# Mutating a minibinder against mitochondrial ATP synthase subunit delta

The target is ATP synthase subunit delta, mitochondrial, from Fungi incertae sedis.

Target sequence: MYQLRSLVRPSLQLFRRGVQASTRLYATEAPAASAGPGKMVVNFVLPHEVLVKKQAVNQVNLSAVSGDLGILADHVPTVEQLKPGIVEIIGDESGSGTQKWFVSGGFAIMNPDSSLNINAIEAFKLDQISTESVAQELAKAEQNLASAKSEQEKEIAAIEIEVYEALKSALA

Starting binder, the first baseline: MTLEEAKRNSDDLPRALAARSPAEIDRIKGDPELAENFREFRRNIRYEEINGRWFAVYRSGDVEIPFLVILYLLKELAQ

A model of the two together, with the target as the first chain:
């Protein structure tokens, strides 16, 4: 099964969508941050919480609509929409102290000054997530897709399945 | 927050989420770079319940992008 269709699917029945959605998230000009050779400065922010503030790191791994990414200090400026998946922050070359969160969606903004801003709706450590609840919700979403009568119902079920499958895979 | 409390707050989920971290909001306000990024992101989000499921809907111009809210999967909210 080829996943060229894994790009953000238009939610034409539920939501209108365009390629320009990500350009509105370019950060305002920020003071230059010095992270040292081979490092970038990461900020990871939720609407209600700061998870990582101006931390110098070697690499960030995340799942974007464009594909899975390993972001390094020399990454070109870009705005990426996050898919459901793990955001992994690797603080140094040893990998010691690597931090991981599951996000259901959001954006990653790589700025020209080698700073990376991650704006997510929610982010959770995997040990906070109820494995039983994930299994129940996945089963319900699959049933909802099978019985869907409208394009909106199909789209909602598809979104749920994508999130719960990614979460189930991450918990395994 | 219990599952019943989360359900009672479904119409104002952003407020319920923010109420759990007032110190973090103050910390963000104390950093102009984070405050600007946070303000832009939050200004363009609304929460909407669709077919019994909560979504955070990000709006950019005429485009809306739905992100599934999974808060209810937390062990602290499960029975």
């Amino acid at each position: 099964m080829y996943q060229l269709r894994s790009l953000v699917r238009p939610s034409l029945q539920l939501f209108r969508r365009g390629v320009q959605a990500s350009t509105r998230l370019y950060a305002t000009e920020a003071p230059a941050a010095s992270a040292g050779p081979g490092k970038m400065v990461v900020n990871f922010v939720l609407p209600h919480e700061v998870l990582v503030k101006k931390q110098a790191v070697n690499q960030v791994n995340l799942s974007a609509v464009s594909g899975d990414l390993g972001i390094l200090a020399d990454h070109v400026p870009t705005v990426e929409q996050l898919k459901p998946g793990i955001v992994e922050i690797i603080g140094d070359e040893s990998g010691s102290g690597t931090q991981k969160w599951f996000v259901s969606g959001g954006f990653a903004i790589m700025n020209p000054d080698s700073s990376l801003n991650i704006n997510a709706i929610e982010a959770f450590k995997l040990d906070q997530i109820s494995t039983e609840s994930v299994a129940q919700e996945l089963a319900k979403a699959e049933q909802n897709l099978a019985s869907a009568k409208s394009e909106q119902e199909k789209e909602i079920a598809a979104i749920e399945i994508e999130v719960y499958e990614a979460l189930k895979s991450a918990l395994a | 927050m219990t599952l019943e409390e989360a359900k009672r707050n479904s119409d104002d989920l952003p407020r319920a989420l923010a109420a759990r971290s007032p110190a973090e909001i103050d910390r963000i306000k104390g950093d102009p770079e984070l405050a600007e990024n946070f303000r832009e992101f939050r200004r363009n989000i609304r929460y909407e319940e669709i077919n019994g499921r909560w979504f955070a809907v990000y709006r950019s111009g005429d485009v809306e992008i739905p992100f599934l809210v999974i808060l209810y999967l937390l062990k602290e909210l499960a029975q």

All structures and binding effects described here are computed, not measured.

## 1. Arg53 to Asn, Phe67 to Leu

Binder Arg53 forms salt bridges with target Glu137 and Glu160, while binder Phe67 rests against target Gln81, Gly105, Gly106, Phe107 and Ile121. Mutating them to Asn and Leu is predicted to weaken binding greatly, and the baseline stays. No reliable complex emerges. Lost charge pairing, lost aromatic packing or both could be responsible.

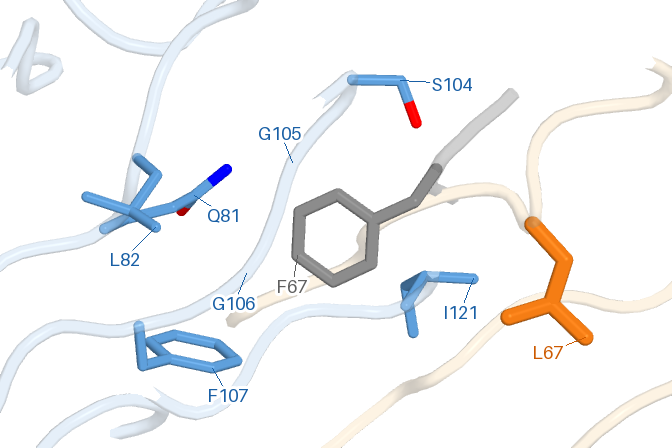
Phe67 to Leu, overlaid on the baseline pose near target Gly105, Phe107 and Ile121, with the old side chain gray, the new one orange and target residues blue. Dashes in these pictures mark polar contacts in a single prediction; the description keeps to bonds found in a majority of the models.

## 2. Glu24 to Ile, Ala56 to Pro

In the binder, Glu24 of helix 2 touches target Glu49, and Ala56 of strand 2 touches target Ile121. The calculation strongly disfavors this variant and cannot place it with confidence. Proline lacks a backbone NH and may disrupt the strand, although Ile24 could also contribute.

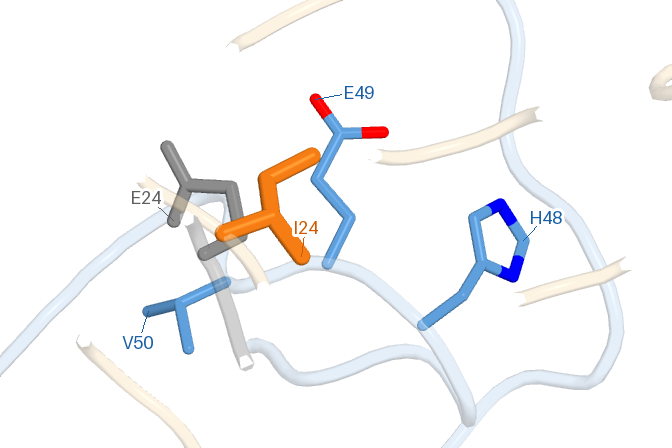
Glu24 to Ile, overlaid on the baseline pose beside target His48, Glu49 and Val50.

## 3. Arg20 to Glu, Leu74 to Phe

Binder Arg20 has no stable target contact, and binder loop residue Leu74 lies against target Phe124 and Gln128. Computed binding goes up, and both mutations enter the baseline.

Glu20 remains out of contact, while Phe74 keeps the same partners, perhaps covering them better with its ring. Binder Glu24 also gains a hydrogen bond to the target Val50 backbone. Neither mutation can be credited alone.

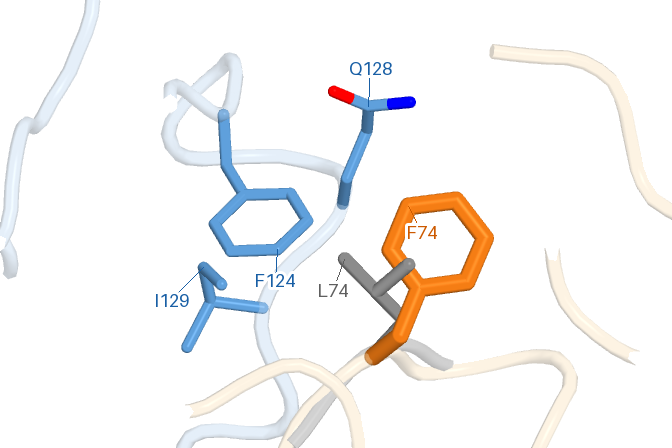
Leu74 to Phe, with target Phe124, Gln128 and Ile129.

## 4. Phe41 to Leu, Leu73 to Pro

Phe41, in binder helix 3, contacts target Leu46, Pro47, Phe107, Asn119, Ala120 and Ile121. Binder Leu73 makes a backbone hydrogen bond with target Ser130 and touches Ser133 and Tyr164. The mutations are expected to hurt badly and are discarded.

The binder shifts, and Pro73 holds no steady contact. Leu41 gains target Val45 but loses Phe107, Ala120 and Ile121, suggesting that it underfills this largely nonpolar patch.

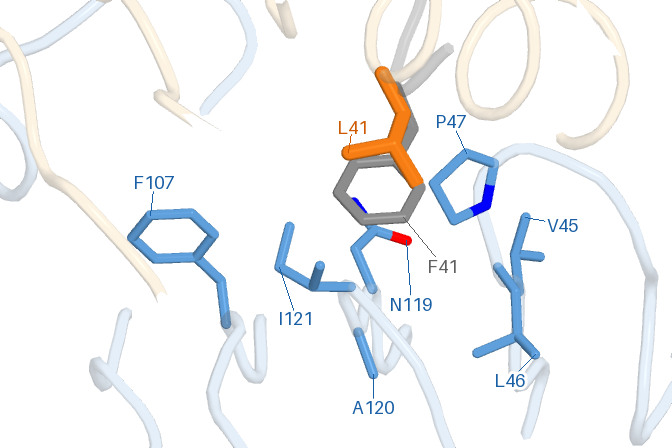
Phe41 to Leu, with target Leu46, Pro47, Phe107 and Ile121.

## 5. Asn37 to Leu, Phe41 to Leu, Leu73 to Pro

This variant repeats the previous pair and also mutates binder Asn37, which touches target Asn117 and hydrogen-bonds to Asn119. It is predicted to impair binding severely, so the baseline holds.

Leu37 keeps only the Asn117 contact, Leu41 again misses target Phe107, Ala120 and Ile121, and Pro73 grazes Tyr164. Leu37 evidently does not rescue the pair.

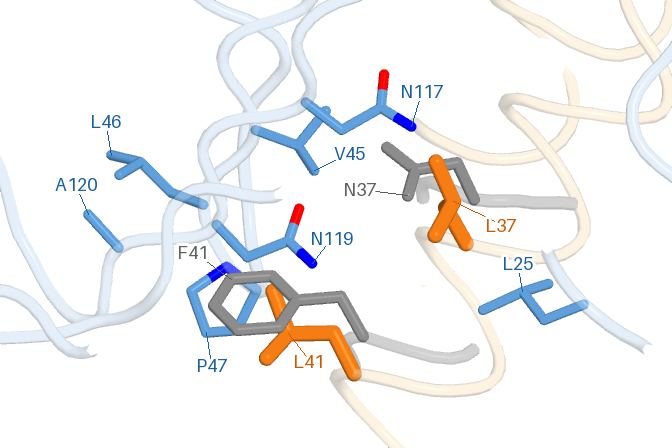
Phe41 to Leu and Asn37 to Leu, with target Pro47, Asn117 and Asn119.

## 6. Arg42 to Leu, Ile70 to Trp

Binder Arg42 hydrogen-bonds to the target Pro47 backbone. Binder loop residue Ile70 nestles among target Phe102, Ser104, Phe124 and Val163, with a backbone hydrogen bond to Glu122. Computed binding goes down sharply, and the variant is dropped.

Leu42 touches Pro47 without the hydrogen bond. Trp70 reaches target Leu167 but loses Ser104 and Val163, and the binder moves. The indole may be too bulky, though the lost arginine could matter too.

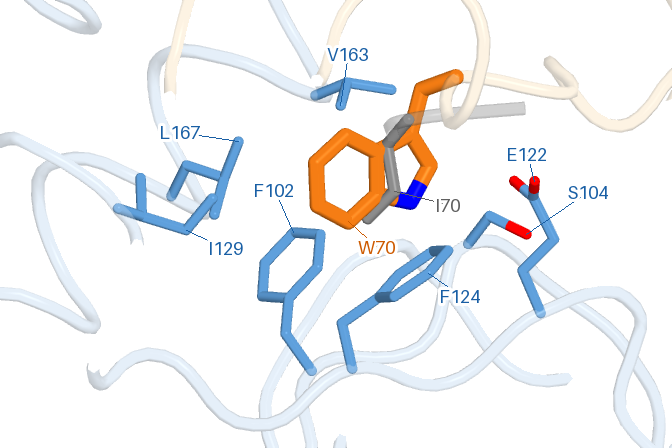
Ile70 to Trp, with target Phe102, Phe124, Val163 and Leu167.

## 7. Pro66 to Arg, Tyr72 to Leu

Binder Pro66 touches target Leu7, while binder Tyr72 lies against target Glu137 and hydrogen-bonds to Tyr164. The variant is disfavored by the calculation and set aside. Neither new residue keeps a stable contact. Losing the tyrosine's ring and hydroxyl is a plausible cause, but it is not tested alone.

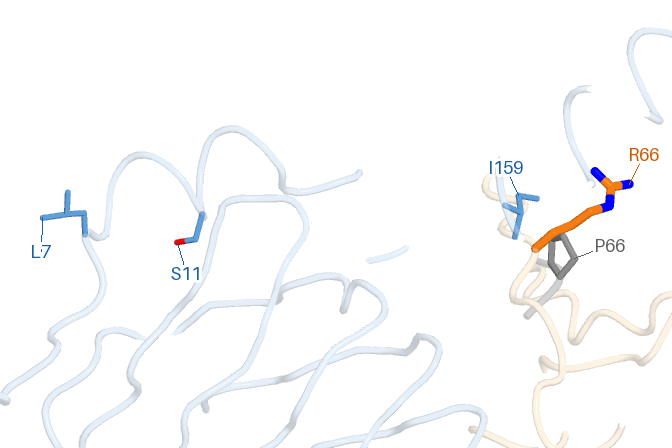
Pro66 to Arg, with target Leu7, Ser11 and Ile159.

## 8. Tyr47 to Phe, Phe55 to Ser, Phe67 to His

Binder Tyr47 only brushes target Pro47, binder Phe55 covers target Ile156 and Ile159, and binder Phe67 sits over target Gly105 and Gly106. These mutations are predicted to weaken binding drastically and are not kept. The complex has no dependable pose, possibly because polar side chains replace two hydrophobic rings at once.

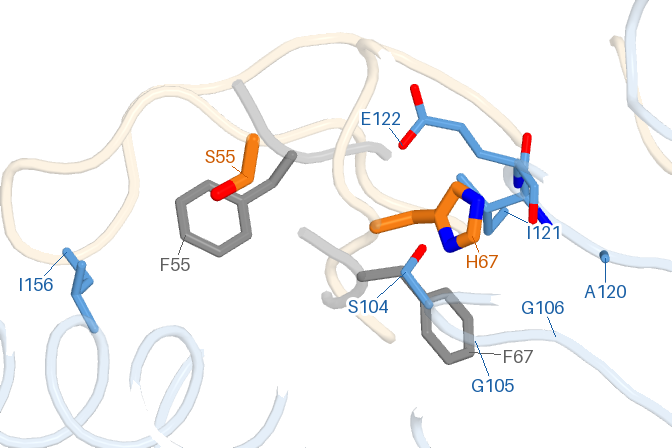
Phe67 to His and Phe55 to Ser, overlaid on the baseline pose near target Gly105, Ile121 and Ile156.

## 9. Phe38 to Leu, Phe67 to Ile

Phe38, in binder helix 3, contacts target Val45, Pro47, His48 and Val50, and binder Phe67 spans target Gln81, Gly105, Gly106, Phe107 and Ile121. Computed binding is essentially unchanged, and the baseline stays.

Leu38 retains Val45 and Pro47, while Ile67 meets target Ser104, Gly105 and Ile121. Smaller hydrophobic side chains appear adequate at both sites.

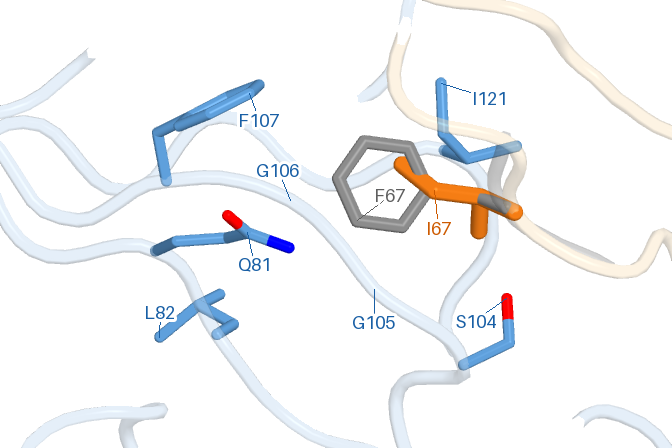
Phe67 to Ile, with target Ser104, Gly105 and Ile121.

## 10. Glu24 to Asp, Phe41 to Glu

Binder Glu24 touches target Glu49 and Val50 and hydrogen-bonds to the latter's backbone. Binder Phe41 fills the patch around target Leu46 and Ala120. The pair is expected to hurt considerably and is rejected.

The pose changes, the shorter Asp24 loses contact, and Glu41 keeps only target Pro47. A carboxylate probably suits this nonpolar surface poorly.

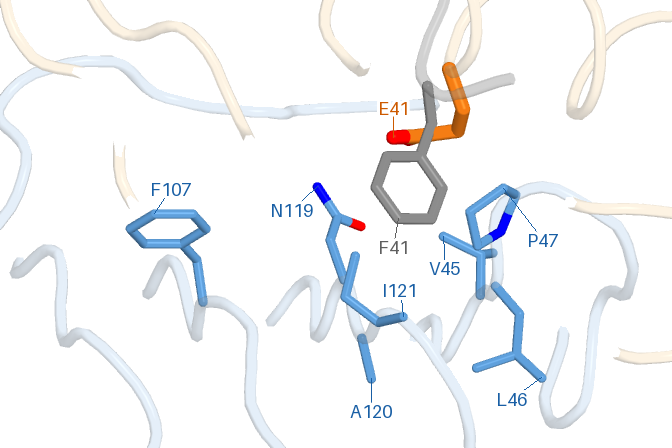
Phe41 to Glu, with target Leu46, Pro47, Ala120 and Ile121.

## 11. Pro66 to Ile, Phe67 to Gly

In binder strand 3, Pro66 touches target Leu7, and Phe67 covers the target surface around Gly105 and Ile121. The calculation finds no appreciable difference, leaving the baseline in place.

Ile66 has no steady partner and Gly67 scarcely reaches Ile121, although binder Ile65 gains target Gly106. Despite its broad contacts, the Phe67 ring seems dispensable here.

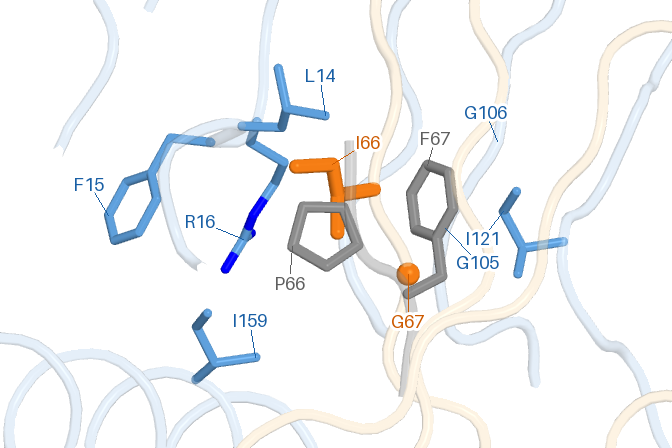
Phe67 to Gly and Pro66 to Ile, with target Gly105, Gly106 and Ile121.

## 12. Glu24 to Met, Phe41 to Thr

Binder Glu24 lies along target Glu49 and Val50, and binder Phe41 reaches from target Leu46 to Ile121. The variant is predicted to impair binding and is not retained.

Met24 adds target His48 but loses the hydrogen bond to Val50. Thr41 makes only a marginal contact with target Asn119. The vacated patch is a likely cost, although both mutations remove interactions.

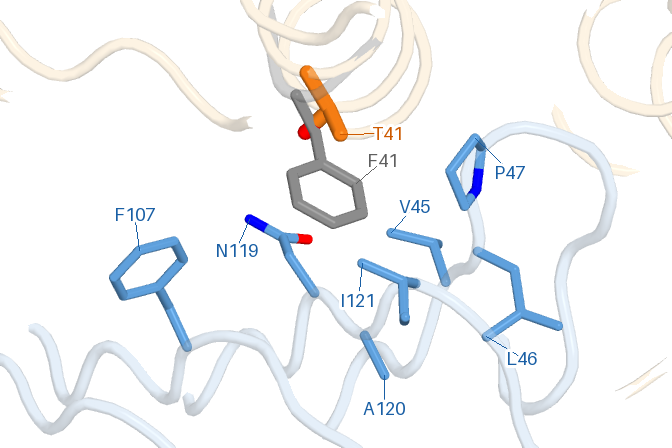
Phe41 to Thr, with target Leu46, Pro47 and Asn119.

## 13. Arg53 to Gly, Phe67 to Leu

Binder Arg53 pairs with target Glu137 and Glu160, and binder Phe67 lies against target Gly105, Phe107 and their neighbors. Computed binding goes down steeply, so the baseline stands.

As in variant 1, no trustworthy pose results. Since position 67 tolerates Ile and Gly in other variants, losing Arg53 is the likelier cause, though both Arg53 variants also carry Leu67.

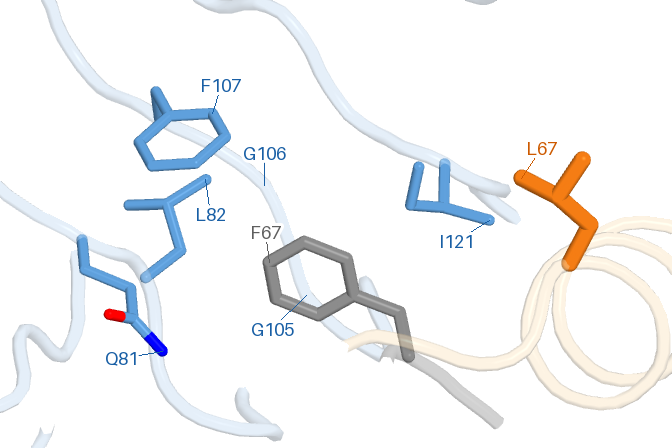
Phe67 to Leu, overlaid on the baseline pose near target Gln81, Phe107 and Ile121.

## 14. Leu17 to His, Asn37 to Tyr

Binder Leu17 touches target His48, while binder Asn37 contacts target Asn117 and hydrogen-bonds to Asn119. These mutations are expected to hurt and are left behind.

His17 keeps its partner and adds a backbone hydrogen bond to it. Tyr37 retains Asn117 but loses the bond to Asn119. With contacts also gained elsewhere, the decline has no clear explanation.

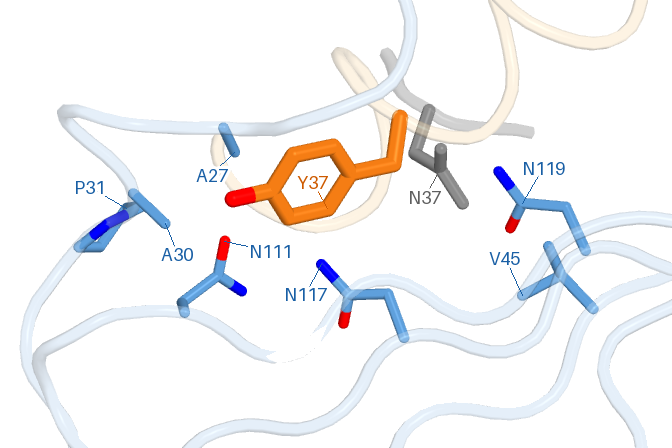
Asn37 to Tyr, with target Val45, Asn117 and Asn119.

## 15. Pro22 to Asp, Asn37 to Leu, Leu73 to Pro

Binder Pro22 has no stable target contact, Asn37 meets target Asn117 and Asn119, and Leu73 meets target Ser130, Ser133 and Tyr164. The variant is predicted to strengthen binding and becomes the baseline.

Leu37 lies against target Asn43 and Asn117, while Asp22 and Pro73 have no steady partners. The binder shifts, and its Ser21 gains a hydrogen bond to the target Pro47 backbone. Variant 5 shares Leu37 and Pro73, which suggests that its large loss comes from Leu41, although Asp22 also differs between the two.

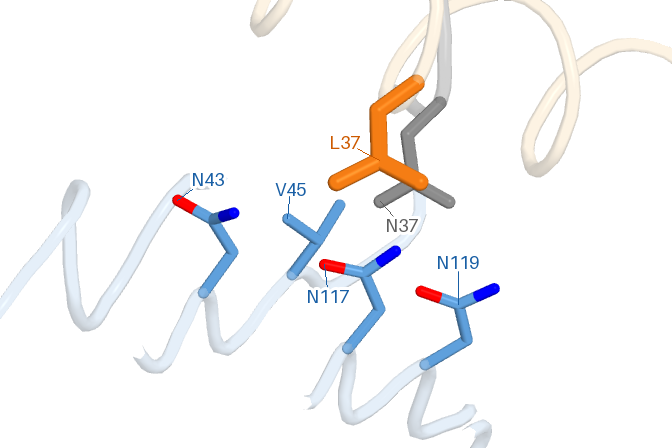
Asn37 to Leu, with target Asn43, Val45, Asn117 and Asn119.

## 16. Phe41 to Leu, Ile45 to Val

Binder Phe41 now contacts target Leu46, Pro47, Asn119 and Ala120, and binder Ile45 touches target Pro47. The calculation disfavors the variant, and the baseline is unchanged.

Val45 of the binder keeps Pro47, while Leu41 trades target Ala120 for target Val45. This again suggests that leucine cannot replace the ring, though the smaller residue at binder position 45 may contribute.

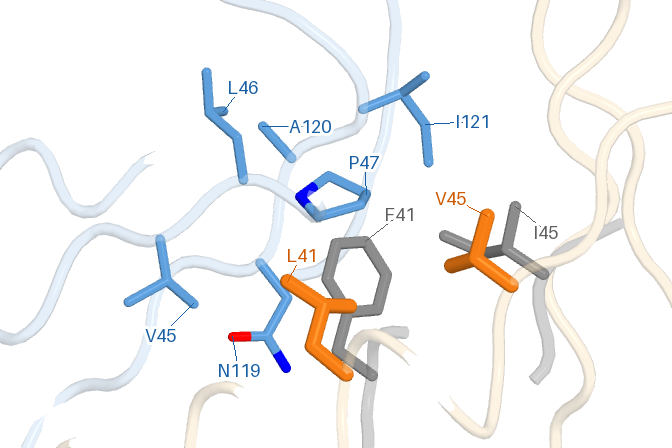
Phe41 to Leu and Ile45 to Val, with target Leu46, Pro47 and Ala120.

## 17. Leu17 to Ile, Ser60 to Val

Binder Leu17 touches target His48, and Ser60, in binder strand 2, has no lasting target contact. The pair is predicted to improve binding and is carried forward.

Ile17 only skims target Pro47 and His48, but Val60 settles against target Leu25 and Phe107. Binder Tyr58 also gains a hydrogen bond to target Asn119. The added hydrophobic packing is a plausible source of the gain, though Val60 is not tested alone.

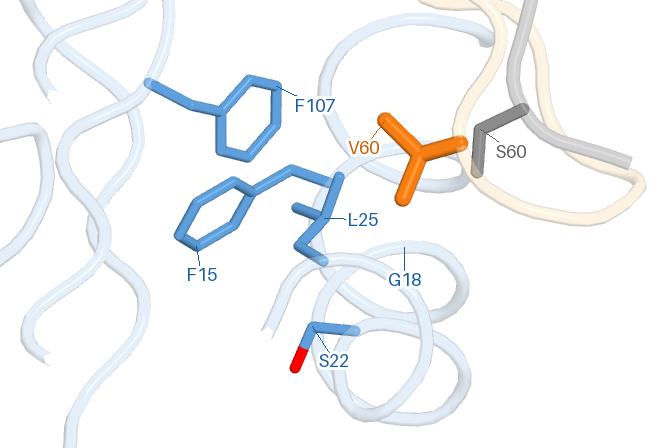
Ser60 to Val, with target Leu25 and Phe107.

## The resulting design and the target's preferences

Variant 17 is the best design overall, with a confidently modelled interface and much stronger predicted binding than the start. It carries Ile17, Glu20, Asp22, Leu37, Val60, Pro73 and Phe74.

Final binder: MTLEEAKRNSDDLPRAIAAESDAEIDRIKGDPELAELFREFRRNIRYEEINGRWFAVYRVGDVEIPFLVILYPFKELAQ

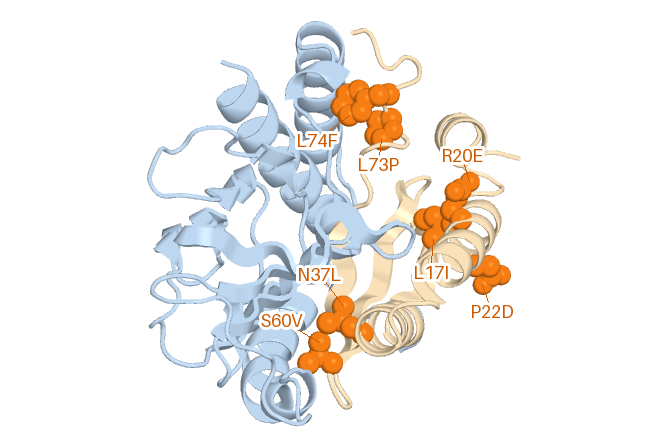
The final complex, with the target pale blue, the binder pale orange and side chains that differ from the start as orange spheres.

Because mutations always come in groups, preferences at single positions are inferences. The predictions most consistently favor an aromatic ring at binder position 41, against target Leu46, Pro47 and Ala120: every variant with Leu, Thr or Glu there lowers computed binding. They also favor Arg53 near acidic target Glu160, and Glu24 within hydrogen-bonding reach of the target Val50 backbone.

The other favored side chains are mostly hydrophobic: binder Phe55 on target Ile156 and Ile159, Ile70 among Phe102, Phe124 and Val163, Val60 on Leu25 and Phe107, and Leu37 by Val45 and Asn117. Binder Phe74 ends up near target Tyr164 and Leu167. Positions 38 and 67 appear to tolerate smaller residues.

The predictions argue against shrinking or charging position 41 and against removing Arg53. More tentatively, they disfavor proline at 56, a small polar residue at 55, tryptophan at 70 and leucine at 72.